Researcher: This site on kynurenine formamidase from Geobacillus thermodenitrificans is all loops, mixing prolines and aromatic rings with charged side chains and exposed backbone. How does a 63-residue minibinder cover the greasy parts while satisfying the polar ones?

Target sequence: MMNPWIDISQRLDEHIPVWPGDTPFSYRTRWNKAESGSVNVGQITMSTHTGTHIDAPFHFDNEGKRVIDLDLNIYIGPARVIHLSNPKKIGIDELQTIDLHGVTRLLIYTGAWTNRTTFPETIPYIDPPLAPYLKKYGVRLIGIDLPSVDPLTSKQLPAHHELHRCGIHILEGLVLDHVSPGDYELAALPLPLVNADGSPVRAALRKMG

Starting binder: MIAKITRKLKNSDGEEIVAEFFVYKRNGIVTVYPRVVSGDFDRSDGLKLLKVSKAIKKEFEKQ

In silico complex, binder last:
């Protein structure tokens, strides 16, 4: 039996919130069918970190890998979805009852950002010591339903840096409200952007079993 | 675009930045997009822009 794919991506339209001061999302018809005689062709303008996206290390480290250099195998394969109930931070204490054995890709629903027509004023953050804890279990990807793994006012980005130091890649802006906890197959491949610091993705889950 | 509003703000270090706020109204929905045009600004200052954007949006929604 083949289970359907569940879309866990934010919709990209003119109302999608962006980091304040960043590039707004826009789509417009560049050539309409009447003008071209045959087709509509659109133009998209957006930030690489709008909506559901992955971070490349270059985002926070000038010596870090760009999107094109990332191992695709990180962004497709088995993943576990867990739910935390409105946490203030996401640290070892918050995950100590979760079985992480065999988990390569951990997706966390926090519920802290469910109105995705506005940019949030505050979010929970990843507690930096969680990164080496997750590394011990073999986690290579963390996904969250938030625009950042760090506090919105952070300049030092300690969670980004600790995750990277531990070889854990970052997927942000997920929509997980409609997804029960459990094991899934994830597909969240980045675009092959040669020099970029991040990439929008179409993230999707398929229930295993 | 129905307006472009220029405001001076302070970044997290107390230094002046200048931002433009582009105001759009479509189907009764007001949307405000800030753009920093001068001064030292990074993403950690984003909430300062968000606060001003929300105030401008609220003002235009009264009209």
């Amino acid at each position: 039996m083949m289970n359907p794919w569940i879309d866990i991506s934010q919709r990209l339209d003119e109302h999608i919130p962006v980091w304040p001061g960043d590039t707004p999302f826009s789509y417009r018809t560049r050539w309409n069918k009447a003008e071209s005689g045959s087709v509509n062709v659109g133009q998209i303008t957006m930030s690489t970190h709008t909506g559901t996206h992955i971070d490349a290390p270059f985002h926070f480290d000038n010596e870090g890998k760009r999107v094109i250099d990332l191992d695709l195998n990180i962004y497709i394969g088995p993943a576990r979805v867990i739910h935390l109930s409105n946490p203030k931070k996401i640290g070892i204490d918050e995950l100590q009852t979760i079985d992480l054995h065999g988990v390569t890709r951990l997706l966390i629903y926090t519920g802290a950002w469910t109105n995705r027509t506005t940019f949030p004023e505050t979010i929970p953050y990843i507690d930096p010591p969680l990164a080496p804890y997750l590394k011990k279990y073999g986690v290579r990807l963390i996904g969250i339903d938030l625009p950042s793994v760090d506090p919105l006012t952070s300049k030092q980005l300690p969670a980004h840096h600790e995750l990277h130091r531990c070889g854990i890649h970052i997927l942000e802006g997920l929509v997980l409200d409609h997804v029960s906890p459990g094991d899934y197959e994830l597909a969240a491949l980045p675009l092959p952007l040669v020099n970029a610091d991040g990439s929008p993705v179409r993230a999707a889950l398929r229930k295993m079993g | 675009m129905i307006a472009k509003i220029t405001r001076k703000l302070k970044n997290s270090d107390g230094e002046e930045i200048v931002a433009e706020f582009f105001v759009y109204k479509r189907n009764g929905i007001v949307t405000v997009y800030p753009r920093v045009v001068s001064g030292d600004f990074d993403r950690s200052d984003g909430l300062k822009l968000l606060k001003v954007s929300k105030a401008i949006k609220k003002e235009f929604e009264k009209q």

Modeller: Every structure here is computed, and every effect on binding is a judgment drawn from a prediction model's rating of the interface, not a measurement. Each round is compared with the reference, the best design so far.

Researcher: What happens on changing binder isoleucine 29 to lysine? It sits in strand 3, against target His15.

Modeller: The mutation is predicted to be neutral and is not kept. Lysine still meets His15 and reaches target Thr117, so its hydrocarbon stem may stand in for isoleucine.

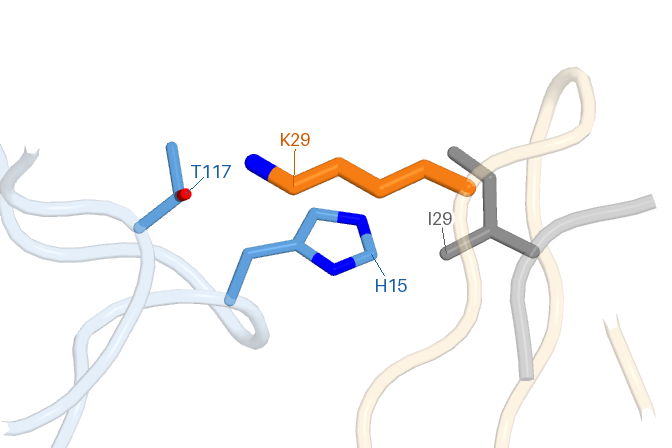
Isoleucine 29 to lysine near target His15 and Thr117, with the old side chain gray, the new one orange and target residues blue. Only one of the repeated predictions is pictured each time, with dashes for its possible hydrogen bonds; the text goes by what most predictions agree on, which may be fewer bonds.

Researcher: And phenylalanine 41 to tyrosine, in a binder loop that only grazes target Pro20?

Modeller: That is predicted to boost binding, and it becomes the reference. Tyr41 hydrogen bonds to the backbone of Pro20. The added hydroxyl probably gives a loosely placed ring a specific attachment.

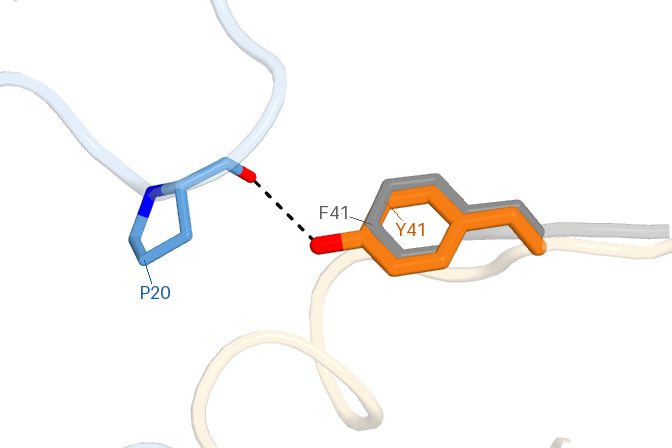
Phenylalanine 41 to tyrosine, with target Pro20.

Researcher: What about isoleucine 29 to valine, shortening the side chain beside target His15?

Modeller: It scores level with the reference, so isoleucine stays. Valine hardly reaches His15, suggesting that this contact contributes little.

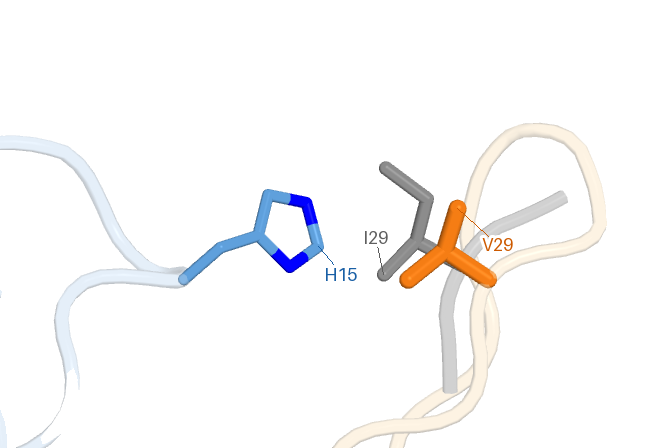
Isoleucine 29 to valine, with target His15.

Researcher: Take tyrosine 41 to isoleucine, leucine 50 to tryptophan and lysine 54 to serine together. Tyr41 bonds to target Pro20. In the binder helix, Leu50 lies against target Pro20, Phe119 and Glu121, and Lys54 forms a salt bridge with Glu121.

Modeller: This design is far less likely to bind, by the model, and is dropped. Its placement is too uncertain to describe contacts. Losing the hydroxyl and the charge while crowding in a bulky ring could all hurt, but the effects cannot be separated.

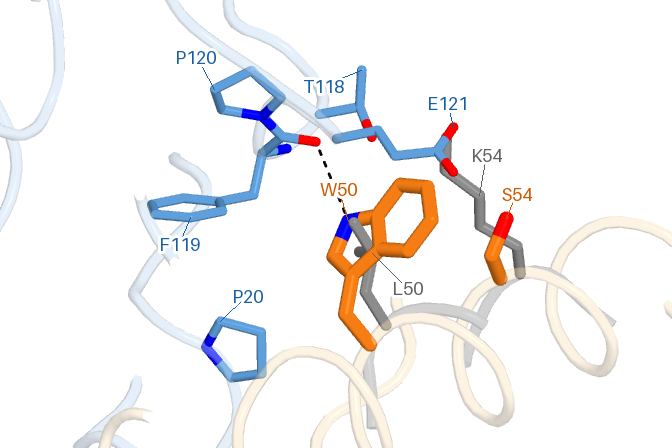
Leucine 50 to tryptophan and lysine 54 to serine, near target Pro20, Phe119 and Glu121.

Researcher: How does glycine 46 to alanine fare? This helix position just brushes target Trp19 and Pro20.

Modeller: It is predicted to be neutral, so glycine remains. The methyl rests against both rings, and binder Asp13 and Asp42 gain salt bridges to target Lys155. However, binder Arg43 loses its backbone hydrogen bond to Trp19, so gains and losses may cancel.

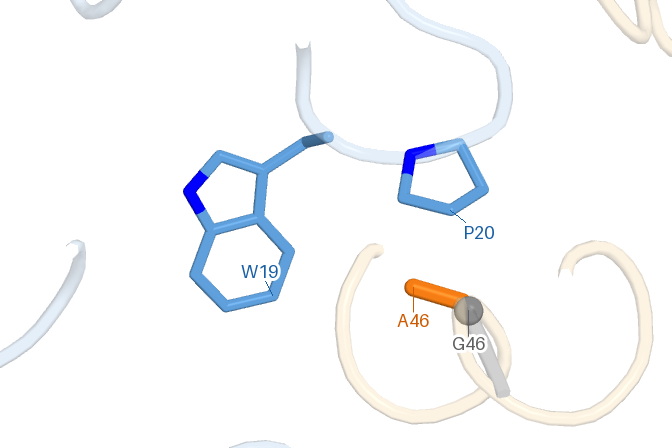
Glycine 46 to alanine, with target Trp19 and Pro20.

Researcher: Suppose strand 3 takes isoleucine 29 to valine, tyrosine 33 to asparagine, proline 34 to alanine and arginine 35 to glutamate. Ile29 touches target His15. Tyr33 bonds to the target backbone at Glu14 and Ile16 and leans on Val18 and Pro24. Pro34 meets target Pro20, while Arg35 has no lasting partner.

Modeller: The result is expected to be a stronger binder, and all four carry forward. Val29 touches target Thr117, Asn33 bonds to the backbone of target Ile16 and Val18, and Glu35 lies along target Thr23 and Pro24. Ala34 makes a main-chain hydrogen bond with target Gly21. Replacing proline frees a backbone NH, which plausibly helps the strand pair with this loop, though no single mutation can take the credit.

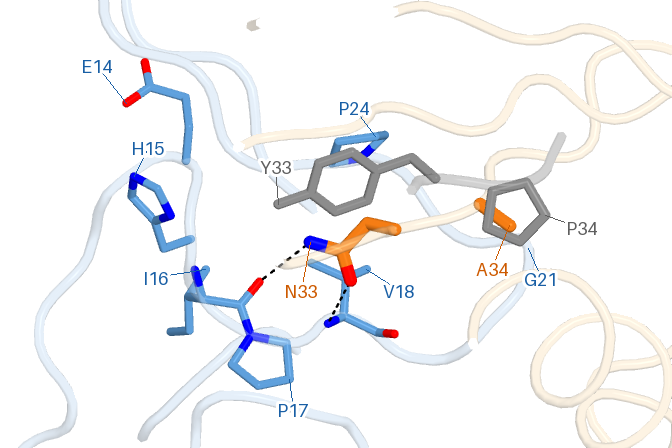
Tyrosine 33 to asparagine and proline 34 to alanine, near target Ile16, Val18 and Gly21.

Researcher: What of lysine 57 to alanine, a helix position with no persistent hold on the target?

Modeller: Predicted binding is about unchanged, and lysine stays. Alanine finds no partner either, which probably explains the indifference.

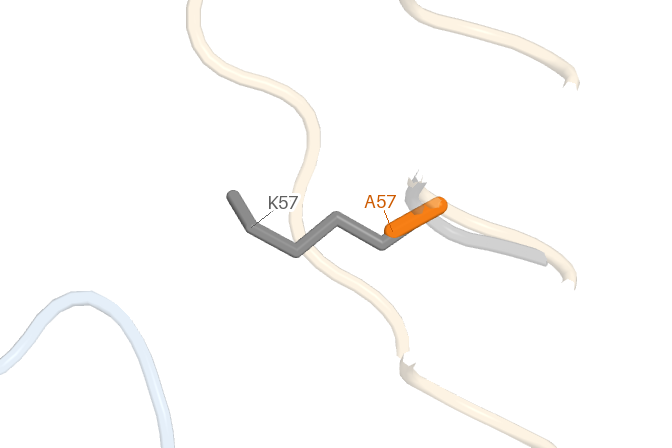
Lysine 57 to alanine, with no target residue near enough to draw.

Researcher: And glutamate 35 to glutamine, removing the charge beside target Thr23 and Pro24?

Modeller: It scores about the same and is set aside. Glutamine touches target Asp22 and Pro24, so the charge seems unimportant here.

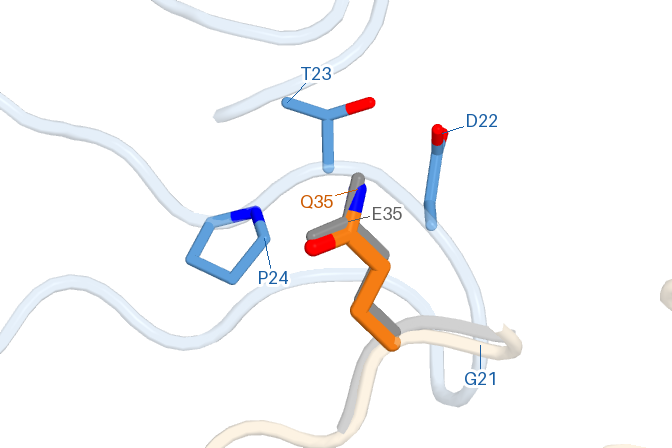
Glutamate 35 to glutamine, with target Gly21 through Pro24.

Researcher: Consider tyrosine 24 to leucine, arginine 26 to histidine and asparagine 33 to tyrosine. In strand 2, Tyr24 touches target Glu14, while Arg26 pairs with target Asp13 and contacts His15. Asn33 holds the target backbone at Ile16 and Val18.

Modeller: Together they are predicted to be neutral, and none is kept. Leu24 scarcely reaches target Glu14, but His26 hydrogen bonds to it, and Tyr33 bonds to the backbone of Glu14 and Ile16. One polar network apparently replaces another, which cautions against crediting Asn33 alone for the earlier gain.

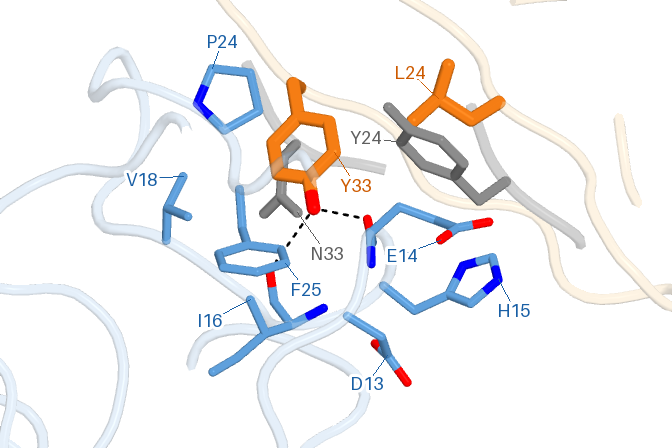
Asparagine 33 to tyrosine and tyrosine 24 to leucine, near target Glu14, Ile16, Val18 and Pro24.

Researcher: What does glycine 46 to alanine do in the current reference, where glycine only skims target Pro20?

Modeller: It scores slightly above the reference and is adopted. The methyl again meets target Trp19 and Pro20, now with no contacts lost elsewhere. That may let a small packing benefit show.

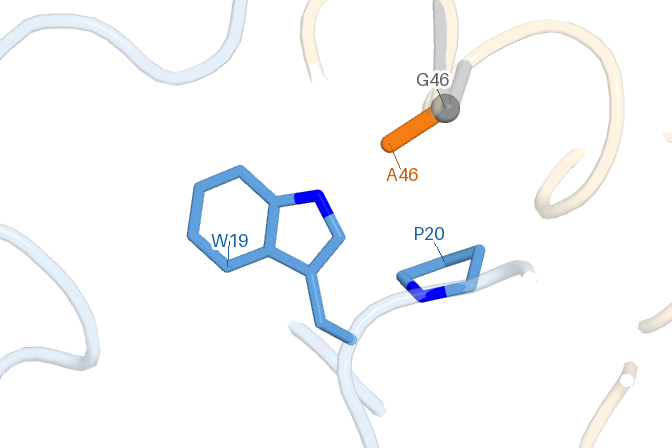
Glycine 46 to alanine, beside target Trp19 and Pro20.

Researcher: How about phenylalanine 22 to histidine? That strand 2 ring rests on target Pro24.

Modeller: It is predicted to diminish binding, so phenylalanine stays. Histidine makes only glancing contact with Pro24. A smaller, more polar ring probably covers proline's hydrocarbon face less well.

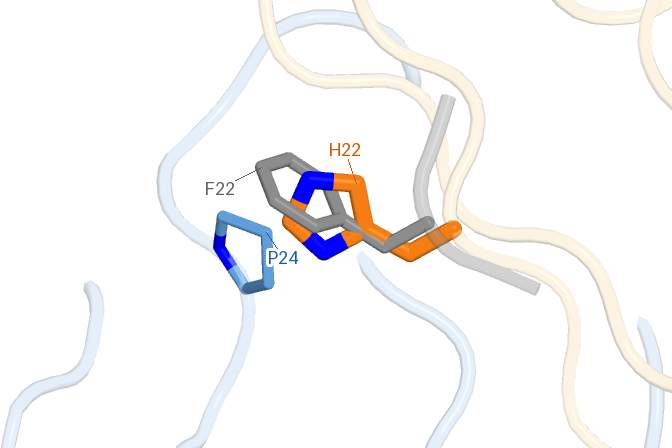
Phenylalanine 22 to histidine, with target Pro24.

Researcher: Take isoleucine 17 to valine and valine 37 to isoleucine in the strands, with aspartate 40 to asparagine and aspartate 42 to alanine in a loop. Only Asp42 consistently engages the target, through a salt bridge to Lys155.

Modeller: The set is predicted to be neutral and is not retained. None of the new residues holds the target, and binder Tyr41 loses its bond to target Pro20. The salt bridge seems dispensable, perhaps because water competes for it.

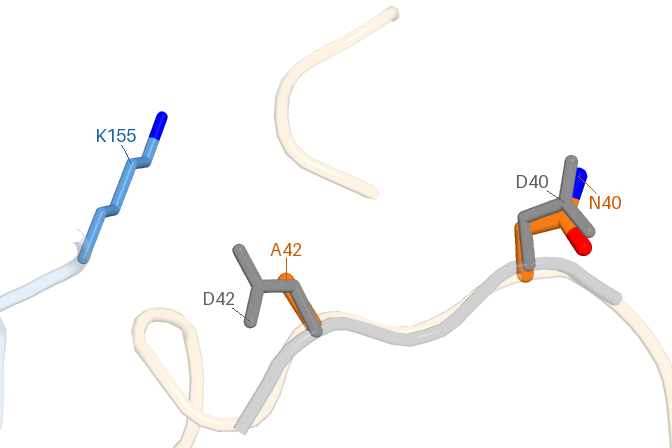
Aspartate 42 to alanine and aspartate 40 to asparagine, with target Lys155.

Researcher: And aspartate 42 to alanine alongside arginine 7 to lysine, in strand 1, and glutamine 63 to leucine, at the chain's end? Again only Asp42 has a regular partner, target Lys155.

Modeller: This combination is more likely to bind, by the model, and becomes the reference. None of the new side chains keeps in touch with the target, so the contacts do not explain the gain.

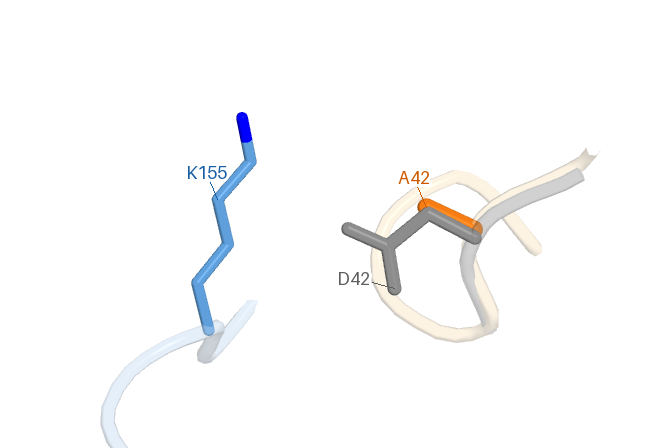
Aspartate 42 to alanine, with target Lys155.

Researcher: What about alanine 46 to serine, where the methyl sits against target Trp19 and Pro20?

Modeller: That is predicted to be strongly deleterious, and alanine stays. Serine touches the same rings, but binder Arg43 loses a salt bridge to target Asp22, and binder Thr31 leaves target Thr117. Since glycine is tolerated, the likely cost is burying a hydroxyl against nonpolar surfaces.

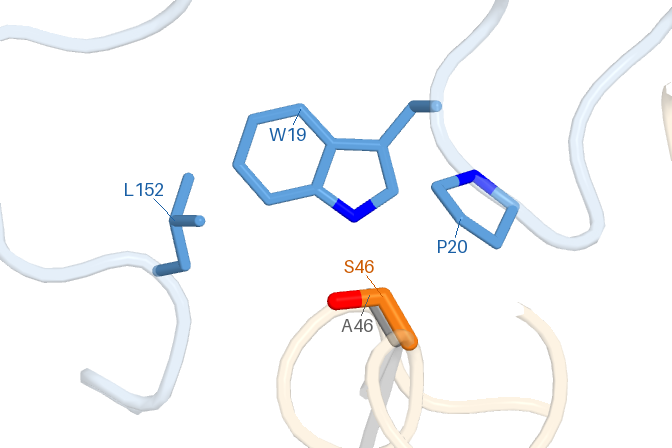
Alanine 46 to serine, with target Trp19, Pro20 and Leu152.

Researcher: Which design comes out best overall?

Modeller: The one from round thirteen, which scores far above the start, with moderate confidence in its predicted interface. It carries Lys7, Val29, Asn33, Ala34, Glu35, Tyr41, Ala42, Ala46 and Leu63.

Final binder: MIAKITKKLKNSDGEEIVAEFFVYKRNGVVTVNAEVVSGDYARSDALKLLKVSKAIKKEFEKL

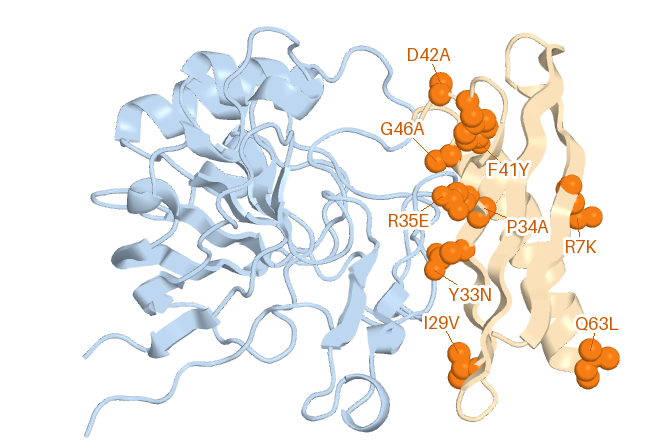
The whole final complex, with the target pale blue, the binder pale orange and side chains that differ from the start as orange spheres.

Researcher: So what does this target want from a binder?

Modeller: The predictions favor nonpolar cover for its rings. Binder Ala46, Leu49 and Leu50 surround target Pro20, with Ala46 also meeting Trp19 and Leu50 meeting Phe119. Binder Phe22 covers target Pro24.

They also favor hydrogen bonds to the target's loop backbone, from the side chain at binder position 33 and the main chain at 34 and 36. Tyrosine is preferred to phenylalanine at 41, although its bond is absent from the final interface. Positive binder residues Arg26, Arg43 and Lys54 pair with target Asp13, Asp22 and Glu121 respectively, though no round isolates their worth. Binder positions 29, 35 and 57 tolerate the changes tried.

The predictions argue against serine at 46, histidine at 22, and combining a bulky ring at 50 with loss of the polar groups at 41 and 54.